Substitutions in a minibinder for a periplasmic heavy metal sensor

The target was a periplasmic heavy metal sensor from unclassified Elusimicrobiota.

Target sequence: MEKEHRWVRAAFGAFLLGLAAAGPLRAEGSSGPSLARRPVLEAVFQNLGRLAELRKTLDLSAEQQEKLQELFRSRRPEVLKAVRAVRDGREKVLAAVRADKPDDAAIRKAVAALTGPLTEAALLRARVRREALVLLTPKQRTQVDDFMGTADARMDSAFQELEAK

Starting minibinder: MDEIKEKVKEIAELMYESNSDEAVEAFWILVSAVMTSNKKKAKELLEEAKKILKEAIEKDKKKKLKAKK

This is the structural model for those sequences.
């Protein structure tokens, strides 16, 4: 149960996988075009491949597939709203940091204001995860949980590789 | 099958190039495409994600040009 859920960014997308991709990709910068030189991007691509294999292994019924697809489609507006709220909060923090006259109180206020968007993103992630798991059998839920643990570990390893270079 | 995988790879590269919050939207769509067995729906989702990313990249390029002036 030891997870850095500050990877809300990662887990938000990772149940969702999406927020993990945005944050880590920015951290890698804009060097070469090759995936081999971008460990975080490579980890994301590998996790997508593993997700496709998970879908096959789960042996989802047609009804389960349809319900999961509808869940993902129906939650897309909320995911976009949460992402934009986090982005807007991050931009305000950056603006406070870049101000001509450094102001620790302004930076602290901006960081505090980011807490709300991050909390709402985490709550959305938890809700969507629960809704997805309800559609699955207990065996399928175990397979999904195992995948998520492996996917998280792969992202952690990619970040370690990025920092160690 | 291989067509879908290649498109996913192309979109992942565009996500990296866009370096924007829109990449998260595209990623969400990508996950939906990977989880669906309907090839037509999967292709539609992948094209939507690609469009979003290309528009974000173009928008960012115009923004940077304007700021340099």
């Amino acid at each position: 149960m030891e997870k850095e859920h500050r990877w809300v960014r990662a887990a938000f997308g990772a149940f969702l996988l999406g927020l993990a991709a945005a944050g880590p990709l920015r951290a890698e910068g804009s060097s070469g075009p090759s995936l081999a030189r971008r460990p975080v991007l490579e980890a994301v691509f590998q996790n997508l491949g593993r997700l496709a294999e998970l879908r096959k292994t789960l042996d989802l019924s047609a009804e389960q597939q349809e319900k999961l697809q509808e869940l993902f489609r129906s939650r897309r507006p909320e995911v976009l709203k949460a992402v934009r709220a986090v982005r807007d909060g991050r931009e305000k923090v950056l603006a406070a940091v870049r101000a001509d006259k450094p102001d620790d109180a302004a930076i602290r206020k901006a960081v505090a204001a980011l807490t709300g968007p991050l909390t709402e993103a985490a709550l959305l992630r938890a809700r969507v995860r629960r809704e997805a798991l309800v559609l699955l059998t207990p065996k399928q839920r175990t397979q999904v949980d195992d995948f998520m643990g492996t996917a998280d570990a792969r992202m952690d390893s990619a970040f370690q590789e990025l920092e160690a270079k | 099958m291989d067509e879908i995988k290649e498109k996913v790879k192309e979109i992942a590269e565009l996500m990296y190039e866009s370096n924007s919050d829109e990449a998260v939207e595209a990623f969400w769509i990508l996950v939906s495409a990977v989880m669906t067995s309907n090839k037509k729906k999967a292709k539609e989702l992948l094209e939507e994600a690609k469009k979003i990313l290309k528009e974000a990249i173009e928008k960012d390029k115009k923004k940077k040009l304007k700021a340099k002036k």

All structures and changes in binding described here were computed, and none was measured in the lab.

The first mutant was V8A+E13D+Y16F+K41I. In the starting binder, which served as the reference, V8 touched target F45, Y16 lay against target L25, R38 and L41, K41 met target Q69, and E13 grazed target P33 and R38. The mutant ranked worse and could not be placed reliably on the target. Losing valine's bulk or tyrosine's hydroxyl may have contributed.

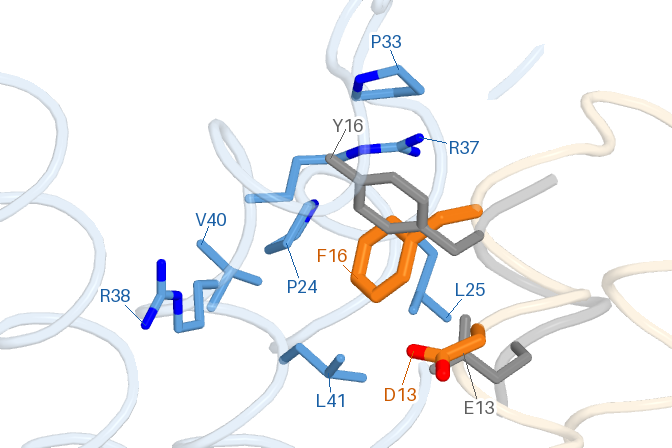
Binder Y16F and E13D near target L25, R38 and L41, with old side chains gray, new ones orange and target residues blue. These views use one predicted model apiece and draw its polar contacts as dashes; the text follows the consensus of the predictions, so the two can differ.

E13Q+Y16W+F27Y+S32F changed two of the same positions, along with F27, which sat among target L17, A21, V44 and L48, and S32, which brushed target F72. It was a poorer predicted binder. Its placement was uncertain, though three enlarged side chains could have crowded the interface.

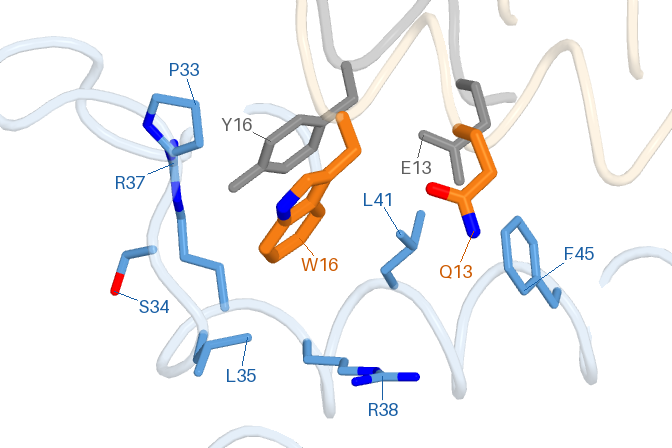
Binder Y16W and E13Q with target R38, L41 and F45.

In E13R+Y16D+I29H+L30E, the substitutions extended to I29 and L30 in the second helix, which rested on target R76 and L48, respectively. This ranked worse, with no dependable binding mode. A charge facing a leucine was one plausible cost.

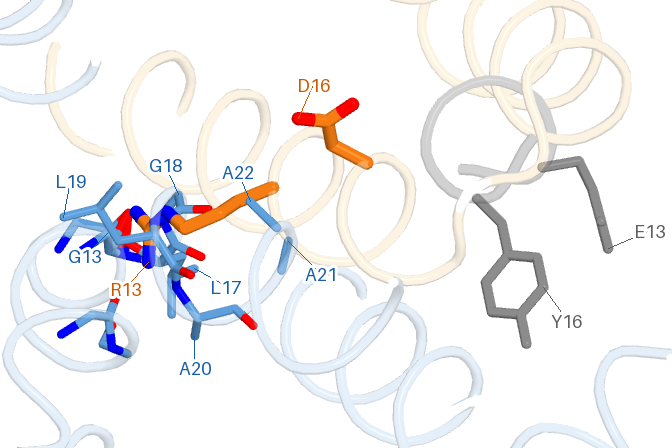
Binder Y16D and E13R, overlaid on the reference pose, with target L16, L17 and A21.

K9W+N19E replaced a first-helix lysine lying on target F45 and a loop asparagine that hydrogen-bonded to the backbone of target R26. The result was a poorer predicted binder, and the modelled complex was too uncertain to show why.

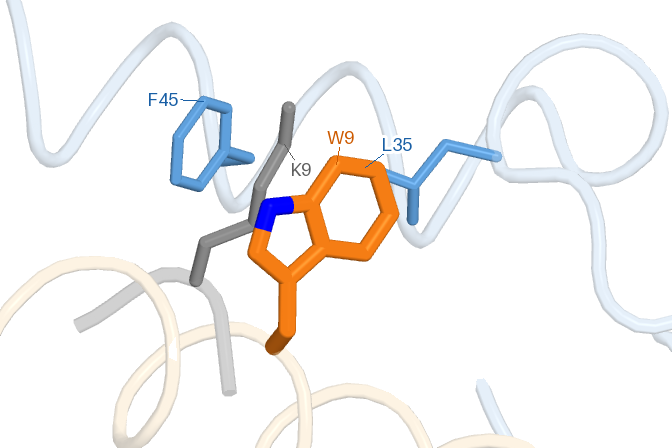
Binder K9W, overlaid on the reference pose, with target L35 and F45.

V34Y+S37H altered the end of the second helix and the following loop. V34 had nestled against target L51 and A52, while S37 hydrogen-bonded to target Q65. The pair ranked worse and yielded no trustworthy pose. The rings may have fitted badly where small side chains had been.

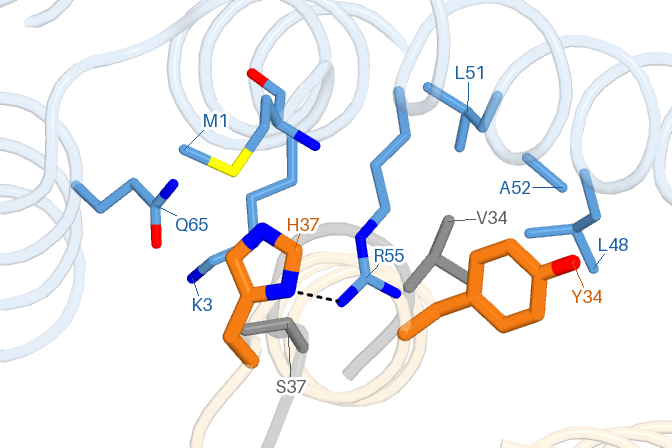
Binder V34Y and S37H with target L51, A52, R55 and Q65.

E13V+W28Q exchanged the peripheral E13 and a second-helix tryptophan that touched target L16, F72, R76 and V79 and hydrogen-bonded to that phenylalanine's backbone. Predicted binding was poorer. The new contacts were unresolved, but glutamine probably could not replace such a broad ring.

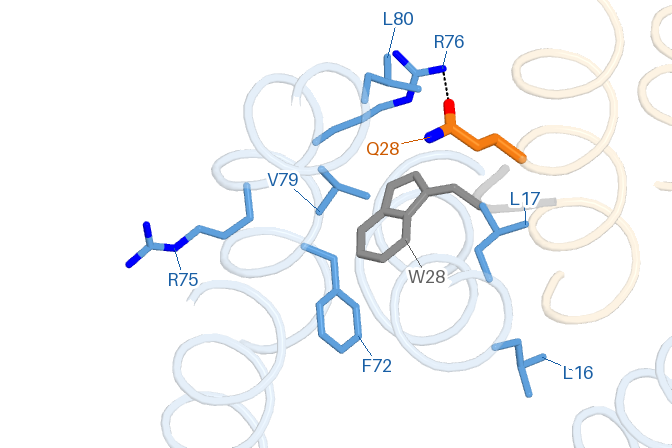
Binder W28Q with target L16, F72, R76 and V79.

Next came M15F+Y16Q+E25Q+K41W. Besides Y16 and K41, it replaced M15, which had no lasting contact, and E25, which formed a salt bridge with target R76 and touched target L80. It ranked worse and found no convincing position. Neutralizing the salt bridge was one possible cause.

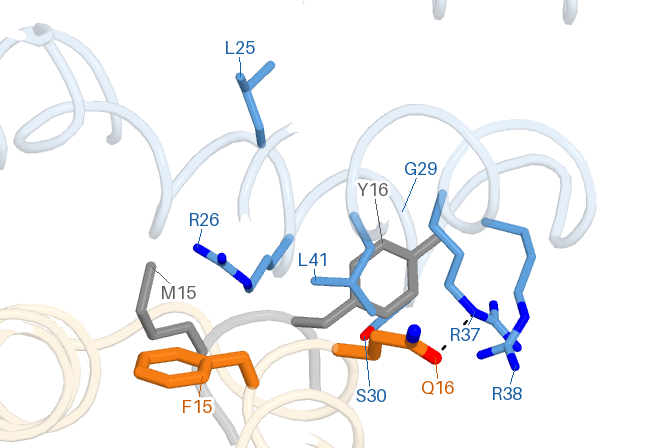
Binder Y16Q and M15F with target L25, R38 and L41.

A12V+F27L enlarged a first-helix alanine that only just reached target L41 and F45, and removed the ring lying between target L17, A21, V44 and L48. This was a far better predicted binder and became the reference. V12 settled against target L41, L27 lightly touched target L17, G18 and V44, and binder W28 gained contact with target F15. Valine may have filled a hydrophobic gap while leucine eased crowding, although their effects were not separated.

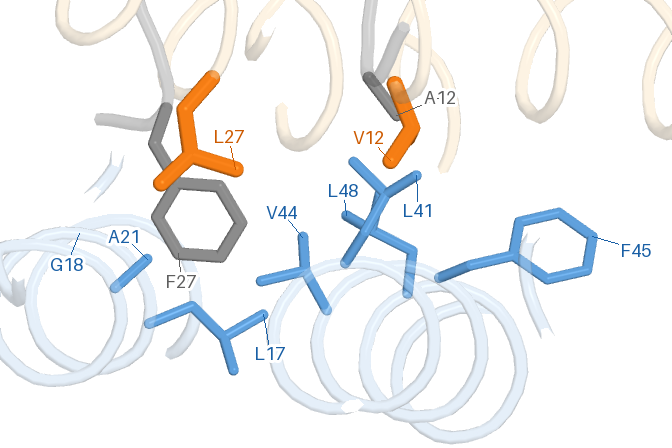
Binder F27L and A12V with target L17, L41, V44 and F45.

V12A+E13N took the new valine off target L41 and replaced the glutamate that skimmed the same leucine. The mutant ranked far worse and lost its well-defined pose. That suggested valine's extra bulk mattered, though E13N could have shared the blame.

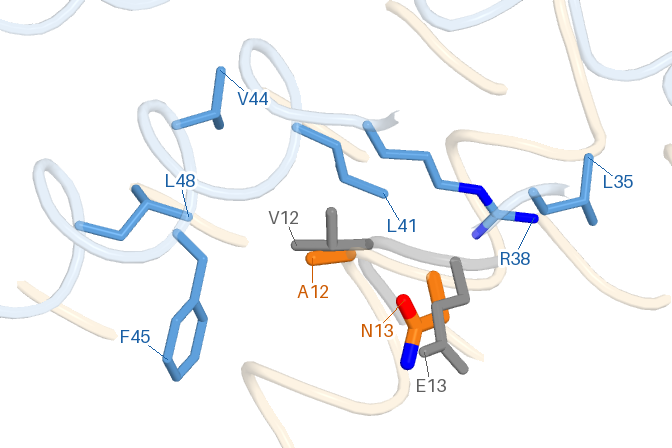
Binder V12A and E13N with target R38, L41 and F45.

With K9N+E13Q+S20D+T36S, the affected contacts were K9 on target F45, a hydrogen bond from the S20 backbone to target R87, and glancing touches by E13 and T36. Predicted binding was poorer. N9 still met target F45, Q13 had no regular partner, D20 lay against target R26 and R87, and S36 remained marginal. These contacts did not explain the decline.

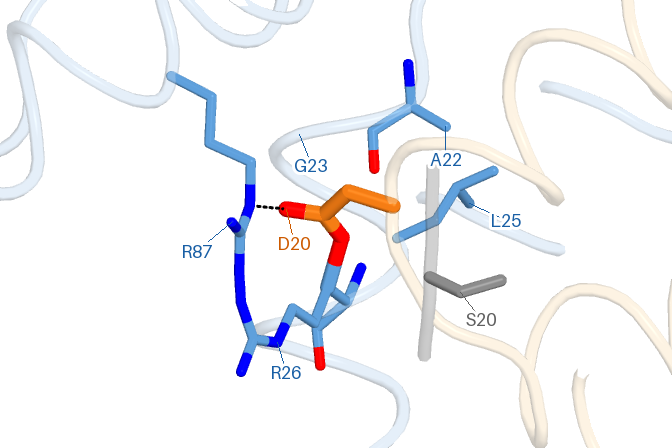
Binder S20D, with the old binder overlaid on the new pose, near target R26 and R87.

E13D+Y16E shortened the acid near target L41 and put another in place of the tyrosine lying on target R38 and L41. It ranked better and was carried forward as the reference. E16 kept the leucine contact and formed a salt bridge with target R38, while D13 had no stable partner. Binder M15 and T36 also reached target L41 and Q69, respectively. Glutamate probably suited this spot because its methylenes could cover the leucine while its charge paired with the arginine. The shorter aspartate had appeared here in a poorer mutant, but alongside different substitutions.

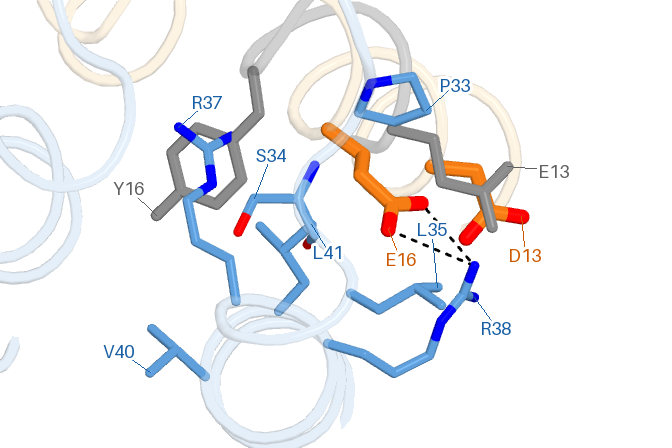
Binder Y16E and E13D with target R37, R38 and L41.

K5E+K9R swapped two first-helix lysines that both leaned on target F45. The ranking was essentially unchanged, so the reference stayed. Both replacements kept that contact, and R9 formed a salt bridge with target E42 but approached target R38. Attraction and repulsion may have cancelled.

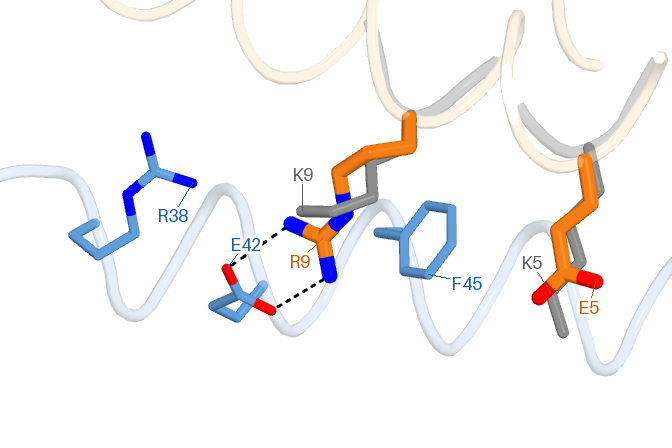
Binder K9R and K5E with target R38, E42 and F45.

S18W+S20L+W28D+L45Y combined three positions that scarcely reached the target with the tryptophan seated against target F72, R76 and V79. This was a poorer predicted binder, and its pose shifted. D28 formed salt bridges with target R9 and R76, L20 met target R87, and Y45 met target H5, while binder M15, E25 and I29 lost packing. The new charge pairs apparently did not make up for the missing ring and disturbed fit.

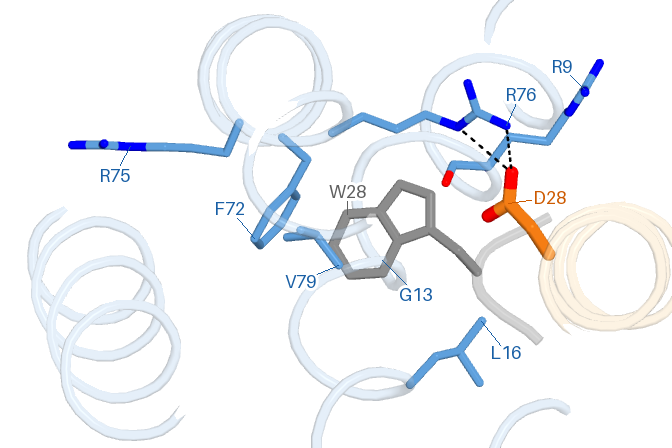
Binder W28D with target R9, F72, R76 and V79.

V12S+D21E+M35L+S37N spanned the interface. V12 had covered target L41 and F45, D21 had paired with target R84 and R87, M35 had touched target L51 and F72, and S37 had grazed target R55 and Q65. It ranked far worse. E21 kept both salt bridges, L35 kept both packing partners and N37 added hydrogen bonds, but S12 lost target L41, and binder K5, V8 and K9 also lost contacts. A small polar residue at position 12 probably loosened the first helix.

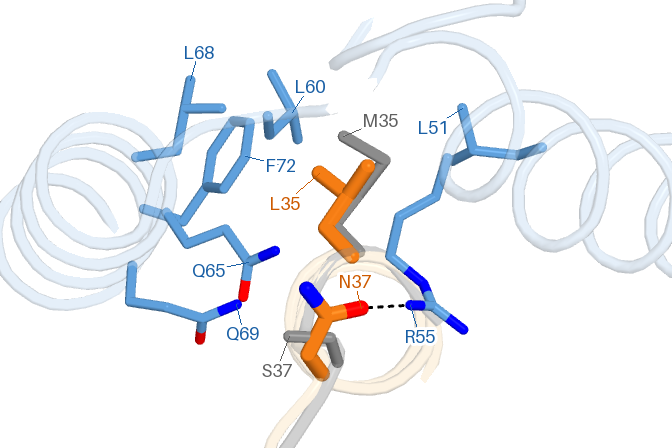
Binder M35L and S37N with target L51, R55, Q65 and F72.

K9R+D21V changed the lysine on target F45 and the aspartate bridging target R84 and R87. Predicted binding stayed about level, and the reference was kept. R9 again sat near both target E42 and R38, while V21 rested against the aspartate's former partners. Its salt bridges therefore seemed dispensable, perhaps because packing remained.

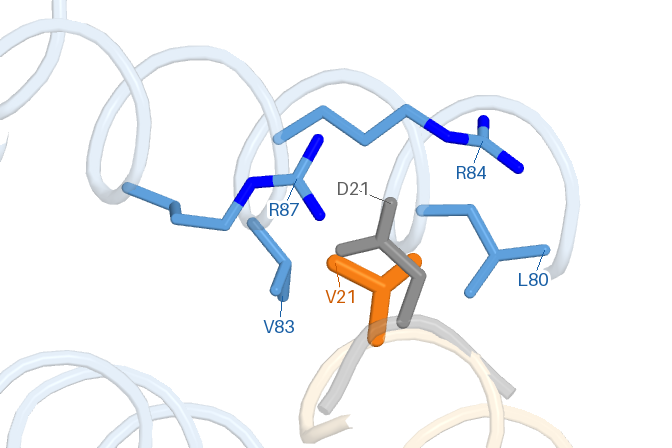
Binder D21V with target V83, R84 and R87.

E16Y+K68L restored the tyrosine beside target R38 and L41 and replaced a tail lysine with no consistent contact. The outcome was a far poorer predicted binder. Y16 retained target L41 but could not form the salt bridge, and L68 stayed unengaged, making the lost charge pair the likeliest cause.

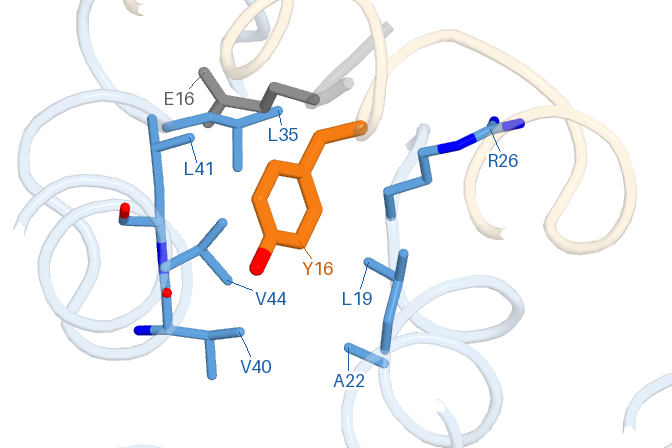
Binder E16Y with target L35, V40 and L41.

S20I+V31I+S32P+M35L ran along the second helix. S20 had brushed target G23 and R87, V31 and M35 had each touched target L51 and F72, and S32 had met target F72 and made a backbone hydrogen bond to target Q69. The mutant ranked better and became the reference. I20 now lay on target A22 and R87, I31 on target F15 and F72, P32 on target Q69 and F72, and L35 on target L51 and L60. Binder W28 also reached target V128, and T36 hydrogen-bonded to target Q69. Broader nonpolar packing plausibly helped, despite proline's tendency to disrupt helices, but no single substitution could be credited.

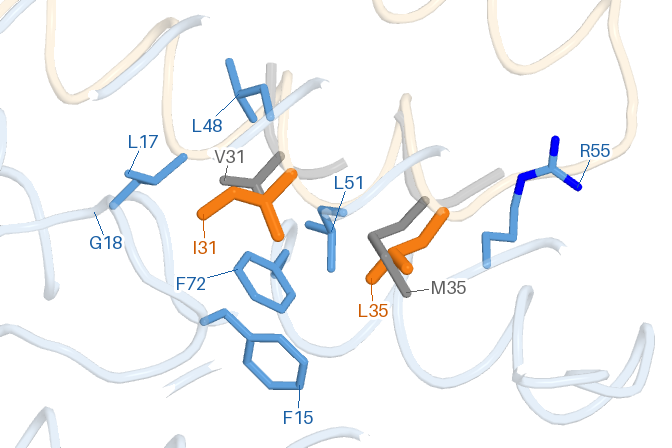
Binder M35L and V31I with target F15, L51 and F72.

The best design overall carried A12V+E13D+Y16E+S20I+F27L+V31I+S32P+M35L and was a far better predicted binder than the start, with a confidently modelled interface.

Final sequence: MDEIKEKVKEIVDLMEESNIDEAVEALWILIPAVLTSNKKKAKELLEEAKKILKEAIEKDKKKKLKAKK

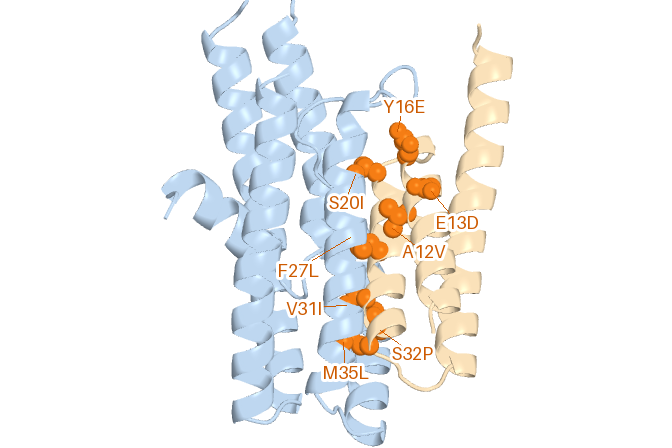
The final complex, with the target pale blue, the binder pale orange and side chains that differ from the start as orange spheres.

In the binder's first helix, the predictions favored valine at position 12 against target L41 and F45, and glutamate at 16 to pair with target R38, which binder D13 also engaged in the final model. In the second helix, they favored keeping tryptophan at 28 against target F72, R76 and V79, flanked by aliphatic side chains at 20, 27, 31 and 35 and proline at 32, although these were only tested in groups. Binder L30 and V34 covered target L48, L51 and A52, while small polar residues at 36 and 37 hydrogen-bonded to target Q69 and Q65.

The predictions disfavored mutants that shrank position 12, replaced W28 or returned E16 to tyrosine. Salt bridges alone were a poor guide, since adding one at position 9 or removing those at 21 made little difference. The charge pair that appeared to count came from a side chain that also packed against the target's hydrophobic surface.